# Fitting an antibody to a DUF930 domain

A site that mixes exposed hydrocarbon with charged and amide groups poses a chemical problem: a binder must cover the nonpolar surface without stranding polar atoms away from water. Here the site belongs to a DUF930 domain-containing protein from *Devosia*, and the binder is an antibody Fv. None of these antibodies has been made or assayed, so all structures and binding effects are predictions.

Target sequence: MISAMALYAGELLRDPANAQVRQTLPLLGPEERIVQLCNIEALEQIRLSGDKGFPDSLDASAFEETQVADGKLIAPLGAYRSSRGWYYVSFECTPGPDFESVEEFKFRLGDQVPRDLWEAHELIPEDFDDD

Starting antibody: VH: QVQLVQSGAEVKKPGASVKVSCKVSGYTSKYIILHWVRQAPGKGLEWMGGFYLGHGHPIYAQKFQGRVTMTEDTSTDTAYMELSSLRSEDTAVYYCATNRFGVRSWYRLSPWGRGTLVTVSS VL: QSALTQPPSASGSPGQSVTISCTGTSSDVDGLDAVSWYQQHPGKAPKLMIYEFSYRRSGVPDRFSGSKSGNTASLTVSGLQAEDEADYYCSSVHSELPNVVFGTGTKVTVL

Numbering runs sequentially along each chain. Antibody residues are labelled heavy or light. Each round is compared with the reference, the best design so far.

## Round 1

The changes are heavy Tyr52→Phe / heavy Gly102→Lys / light Ser58→Arg. Heavy Tyr52 rests on target Thr24 and Leu28 and hydrogen-bonds to Glu32 and Gln36; the other two barely reach the target.

Predicted affinity falls sharply. The pose shifts, heavy Phe52 loses those hydrogen bonds, heavy Lys102 bonds to the target Asp56 backbone, and light Arg58 meets target Glu126. The missing hydroxyl or the added bulk at heavy 102 could be responsible.

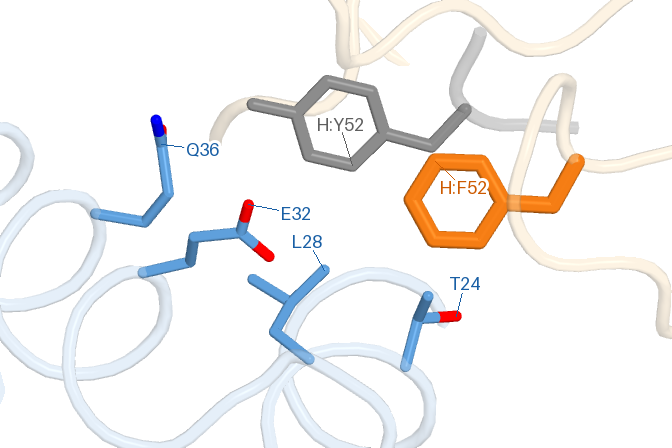
Heavy Tyr52→Phe near target Thr24, Leu28, Glu32 and Gln36, with the old side chain gray, the new one orange and the target blue. The close-ups each come from a single predicted structure, whose polar contacts are dashed; only those that persist from model to model count as bonds in the text.

## Round 2

In heavy Phe101→Leu / light Pro98→His, the original CDR-H3 ring lies against target Val21, Thr24, Leu25 and Gln36, and the proline against Gln20 and Gln23.

The result is a large predicted loss. Heavy Leu101 retains only target Val21 and Thr24, while light His98 touches Ala19. Leucine probably underfills the ring's space.

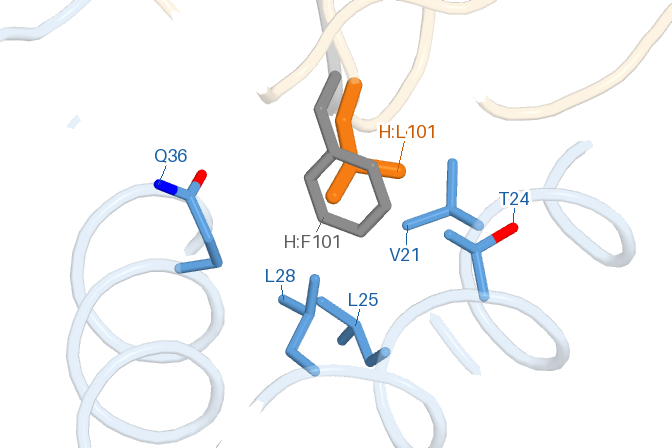
Heavy Phe101→Leu among target Val21, Thr24, Leu25 and Gln36.

## Round 3

Next come heavy Tyr27→Asn / Phe101→Arg / Arg108→Gln. Besides the ring at 101, these replace a tyrosine touching target Ile124 and an arginine that contacts Phe54 and pairs with Asp56.

The variant is expected to be a much weaker binder. It cannot be placed reliably, so its contacts are unknown, but burying arginine among nonpolar groups would plausibly be costly.

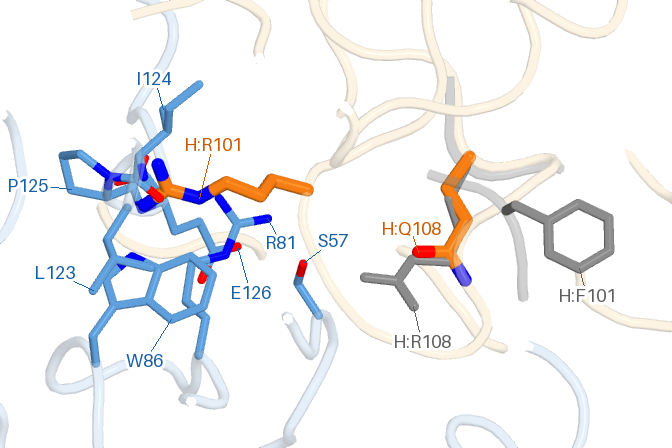
Heavy Phe101→Arg / Arg108→Gln, overlaid on the reference pose, with target Ser57, Arg81 and Glu126.

## Round 4

The changes are heavy Tyr31→Val / Phe101→Tyr / Trp106→Phe. Heavy Tyr31 touches target Gln36, heavy Phe101 occupies its site by target Leu25, and heavy Trp106 covers target Gln20 and Val21.

Predicted affinity rises, and this becomes the reference. In a shifted pose, heavy Tyr101 hydrogen-bonds to target Thr24 and the backbone of Val21 and Leu25, and also reaches Leu28. Heavy Val31 meets target Glu32 and Gln36, and heavy Phe106 keeps Gln20. Tyrosine seems suited to a nonpolar recess with exposed backbone, though all three changes share the credit.

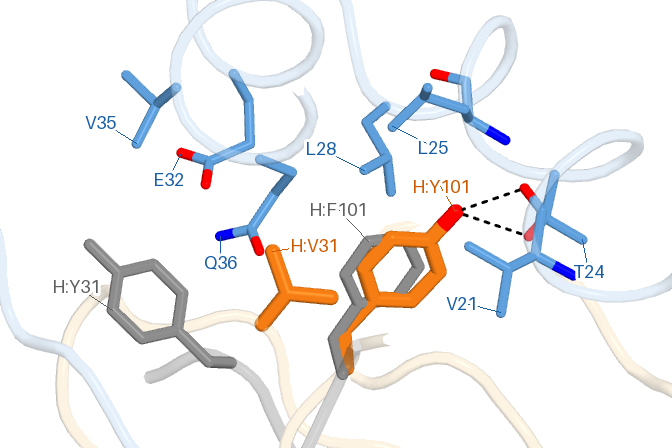
Heavy Phe101→Tyr / Tyr31→Val beside target Val21, Leu25, Glu32 and Gln36.

## Round 5

Light Ala34→Tyr / Ser95→Thr / Pro98→Asp alter CDR-L1 and CDR-L3. The alanine has no steady contact, the serine grazes target Pro16, and the proline rests on Gln20.

The set is predicted to be beneficial and is carried forward. Light Tyr34 lies against target Ala17 and Asn18, hydrogen-bonding to the latter, while the other two make no lasting contact. The longer side chain may fill a gap beside this loop.

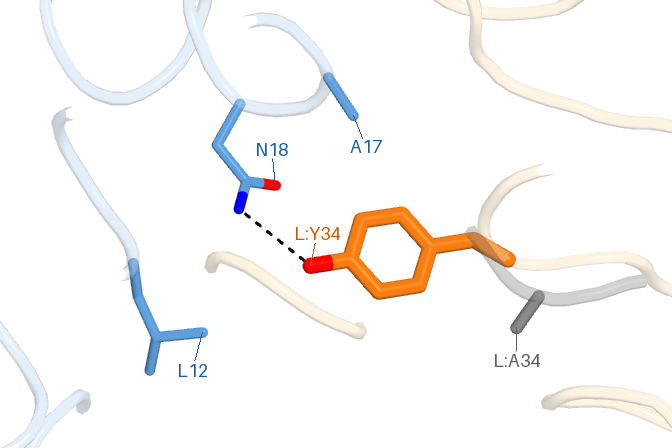
Light Ala34→Tyr near target Leu12, Ala17 and Asn18.

## Round 6

Heavy Tyr101→Gly / Phe106→Leu / Tyr107→Glu replace three CDR-H3 rings. The first bonds to the target backbone, the second covers Gln20 and Val21, and the third has no steady partner.

Predicted affinity falls steeply, and no dependable pose emerges. Losing so much aromatic surface likely removes the loop's anchor.

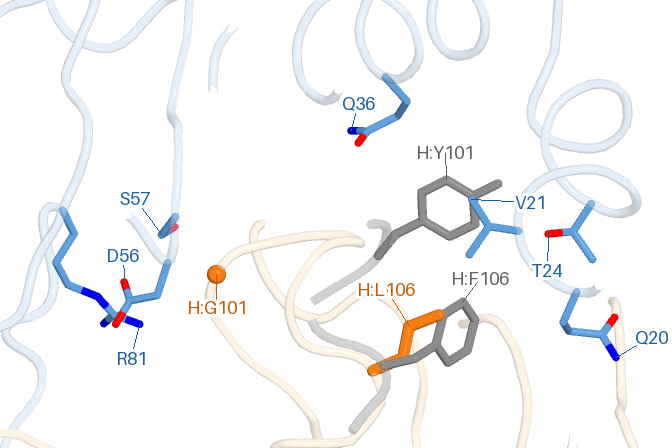
Heavy Tyr101→Gly / Phe106→Leu, overlaid on the reference pose, with target Gln20, Val21, Thr24 and Gln36.

## Round 7

The changes are heavy Gly54→Asn / Asn99→Ala, in CDR-H2 and CDR-H3. Neither original residue steadily touches the target.

A predicted gain makes this the reference. The replacements also lack steady contacts. Heavy Val31 gains target Leu28 and heavy Tyr101 loses its Thr24 bond, but these shifts do not explain the result; loop shape may matter.

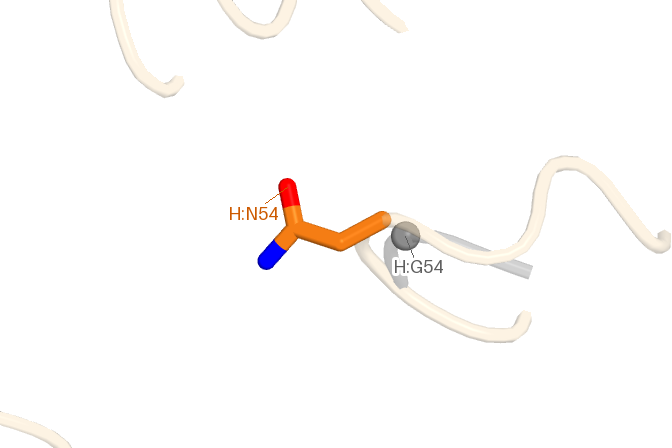
Heavy Gly54→Asn, with no target residue near enough to show.

## Round 8

In heavy Lys30→Tyr / light Glu52→Tyr, the lysine starts against target Glu32 and the glutamate against Phe54.

This pair is predicted to be deleterious. Heavy Tyr30 only brushes target Asp59, Trp86 and their neighbors, while light Tyr52 keeps Phe54. Lysine may better complement the acidic surroundings.

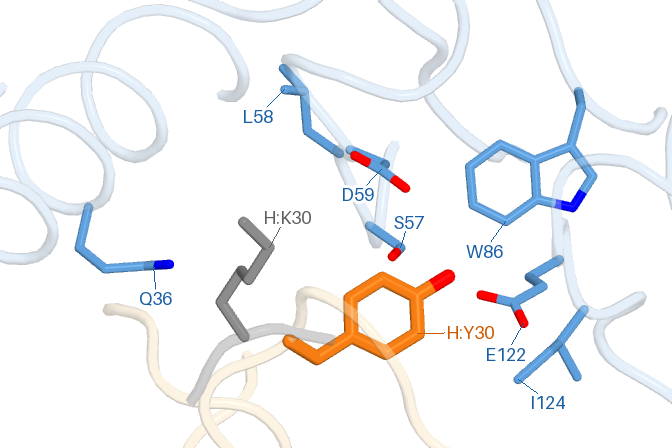
Heavy Lys30→Tyr near target Asp59, Trp86 and Glu122.

## Round 9

Heavy Tyr101→Phe / heavy Arg108→Thr / light Tyr55→Ser replace the backbone-bonding tyrosine, an arginine now just skimming target Phe54 and Asp56, and a CDR-L2 ring on Phe54.

A weaker binder is expected. Heavy Phe101 still packs but forms no hydrogen bonds, heavy Thr108 loses touch, and light Ser55 stays on target Phe54. This supports a role for the hydroxyl at heavy 101 without isolating it.

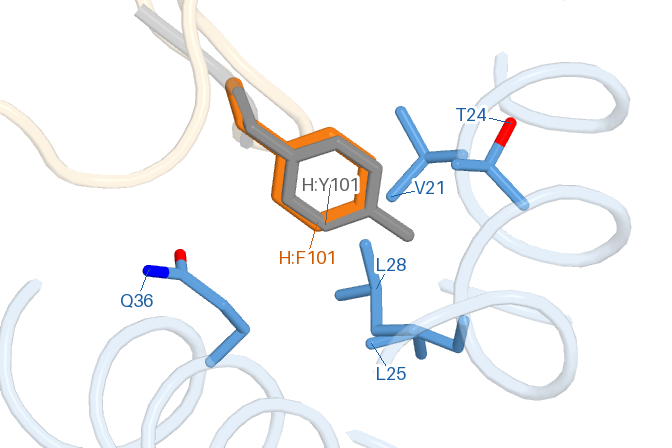
Heavy Tyr101→Phe among target Val21, Thr24, Leu25 and Gln36.

## Round 10

The changes are heavy Tyr52→Leu / light Arg57→Ala / light Asp98→Gly. The tyrosine now bonds to target Thr24 and contacts Leu28, the arginine forms salt bridges with Glu126 and Asp131, and the aspartate's backbone bonds to Gln20.

The combination is predicted to be neutral, so the reference stands. Heavy Leu52 preserves the packing, light Ala57 loses contact, and light Gly98 grazes target Gln20. The lost polar links appear dispensable, perhaps offset by a new salt bridge from heavy Arg100 to target Asp127.

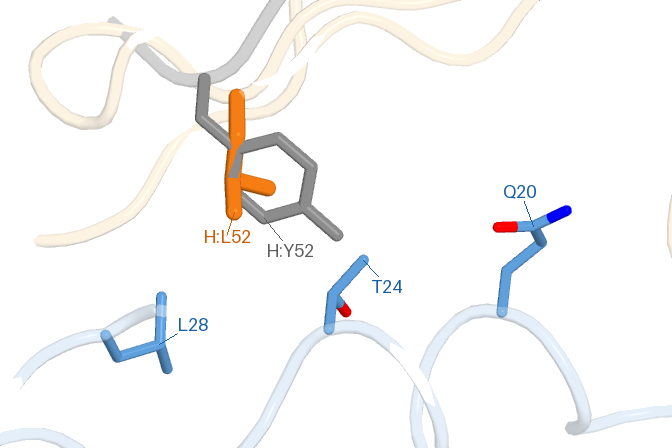
Heavy Tyr52→Leu beside target Thr24 and Leu28.

## Round 11

Heavy Gly102→Tyr / heavy Pro111→Arg / light Tyr55→Ile replace residues that, respectively, skim target Val21, skim Asp131 and rest on Phe54.

Predicted affinity falls. Yet heavy Tyr102 reaches target Leu43, heavy Arg111 pairs with Glu126, and light Ile55 keeps Phe54. As in round 1, replacing the glycine may strain CDR-H3.

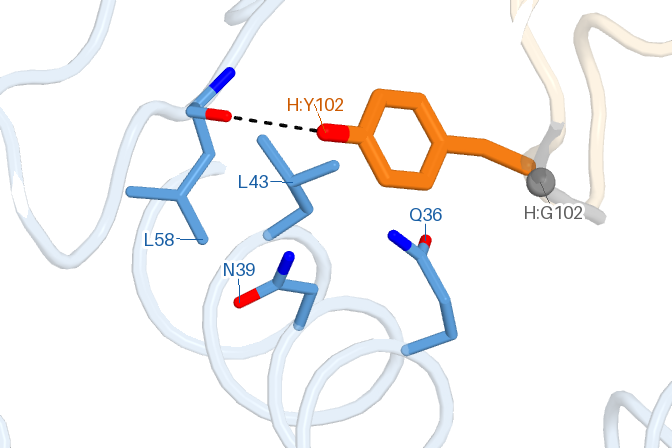
Heavy Gly102→Tyr near target Gln36, Asn39 and Leu43.

## Round 12

In heavy Val31→Trp / light Ser58→Arg, the valine touches target Leu28, Glu32 and Gln36. The serine contacts target Ser83 and Glu126 and shares a backbone hydrogen bond with Phe128.

Predicted affinity holds level, and neither change is kept. Heavy Trp31 lies on target Val35 and Gln36. Light Arg58 gains a salt bridge to target Asp127 and backbone bonds at Ser83 and Arg84, but repulsion from Arg115 may cancel the benefit.

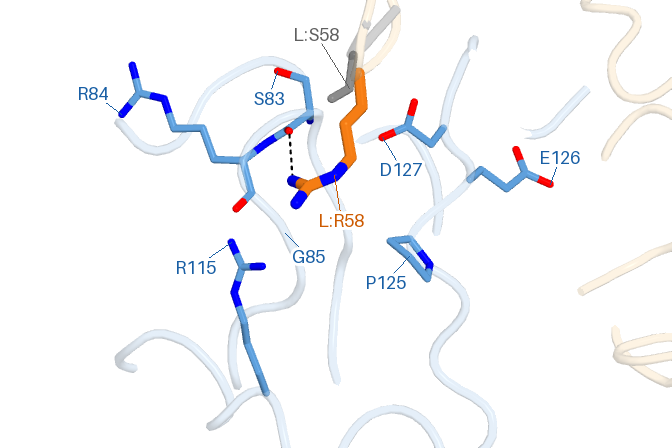
Light Ser58→Arg among target Ser83, Arg84, Arg115 and Asp127.

## Round 13

Heavy Ser110→Phe / light Arg57→Tyr concern the target's acidic tail. The serine hydrogen-bonds to Asp131; the arginine pairs with Glu126 and Asp131 and lies against Phe128.

The outcome is a predicted loss. Both rings settle on target Asp127, and light Tyr57 bonds to it and to target Arg81. Since round 10 tolerates losing the arginine, added bulk is the likelier cause.

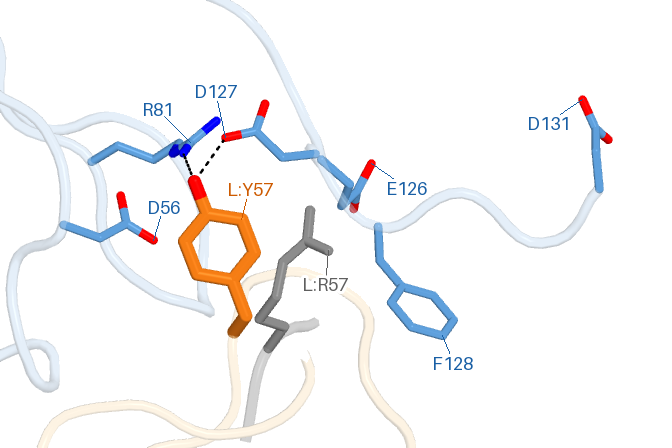
Light Arg57→Tyr near target Arg81, Glu126, Asp127 and Asp131.

## Round 14

The changes are heavy His57→Ile / heavy Arg100→Thr / light Tyr51→Thr. The histidine touches target Leu27 and the tyrosine Phe54; the arginine bonds to the Asp56 backbone, close to Arg81.

Predicted affinity is essentially unchanged, leaving the reference in place. Heavy Ile57 keeps target Leu27, heavy Thr100 disengages, and light Thr51 scarcely reaches target Phe54. Relief of charge repulsion may balance the lost contacts.

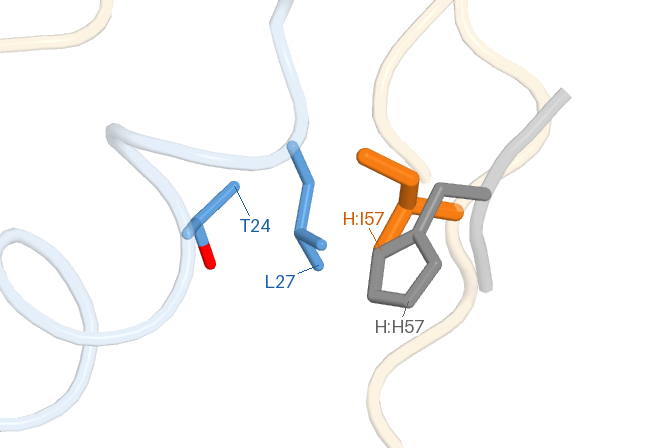
Heavy His57→Ile beside target Thr24 and Leu27.

## What this target wants

The best design comes from round 7 and is expected to bind far more strongly than the start. It carries heavy Tyr31→Val / Gly54→Asn / Asn99→Ala / Phe101→Tyr / Trp106→Phe and light Ala34→Tyr / Ser95→Thr / Pro98→Asp.

Final antibody: VH: QVQLVQSGAEVKKPGASVKVSCKVSGYTSKVIILHWVRQAPGKGLEWMGGFYLNHGHPIYAQKFQGRVTMTEDTSTDTAYMELSSLRSEDTAVYYCATARYGVRSFYRLSPWGRGTLVTVSS VL: QSALTQPPSASGSPGQSVTISCTGTSSDVDGLDYVSWYQQHPGKAPKLMIYEFSYRRSGVPDRFSGSKSGNTASLTVSGLQAEDEADYYCSSVHTELDNVVFGTGTKVTVL

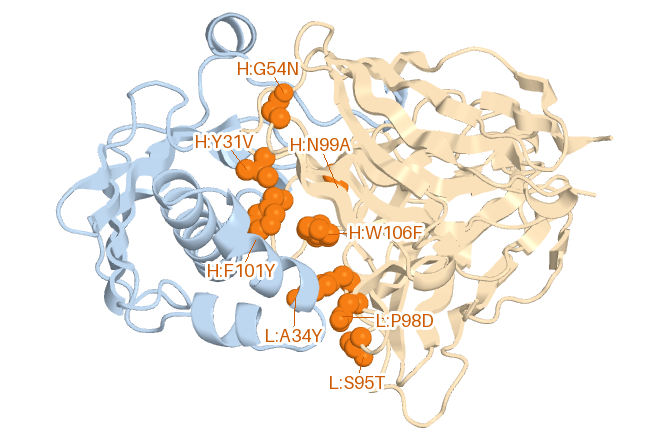
The final complex, with the target pale blue, the antibody pale orange and the changed side chains as orange spheres.

The predictions favor an interface centered on heavy Tyr101, whose ring fits among target Val21, Leu25 and Leu28 while its hydroxyl can reach the backbone. Around it, they favor nonpolar heavy Val103 by target Leu12 and Ile40, an aromatic at heavy 106 over Gln20 and Val21, and tyrosines at light 34 and 55 against target Asn18 and Phe54. Heavy Arg104, never varied, supplies a salt bridge to target Glu44. Heavy 31, 52 and 57 appear more accommodating.

The predictions disfavor small or charged residues at heavy 101, large replacements for heavy Gly102, and added rings against the acidic tail. Because the changes come in groups, each single-position preference remains an inference.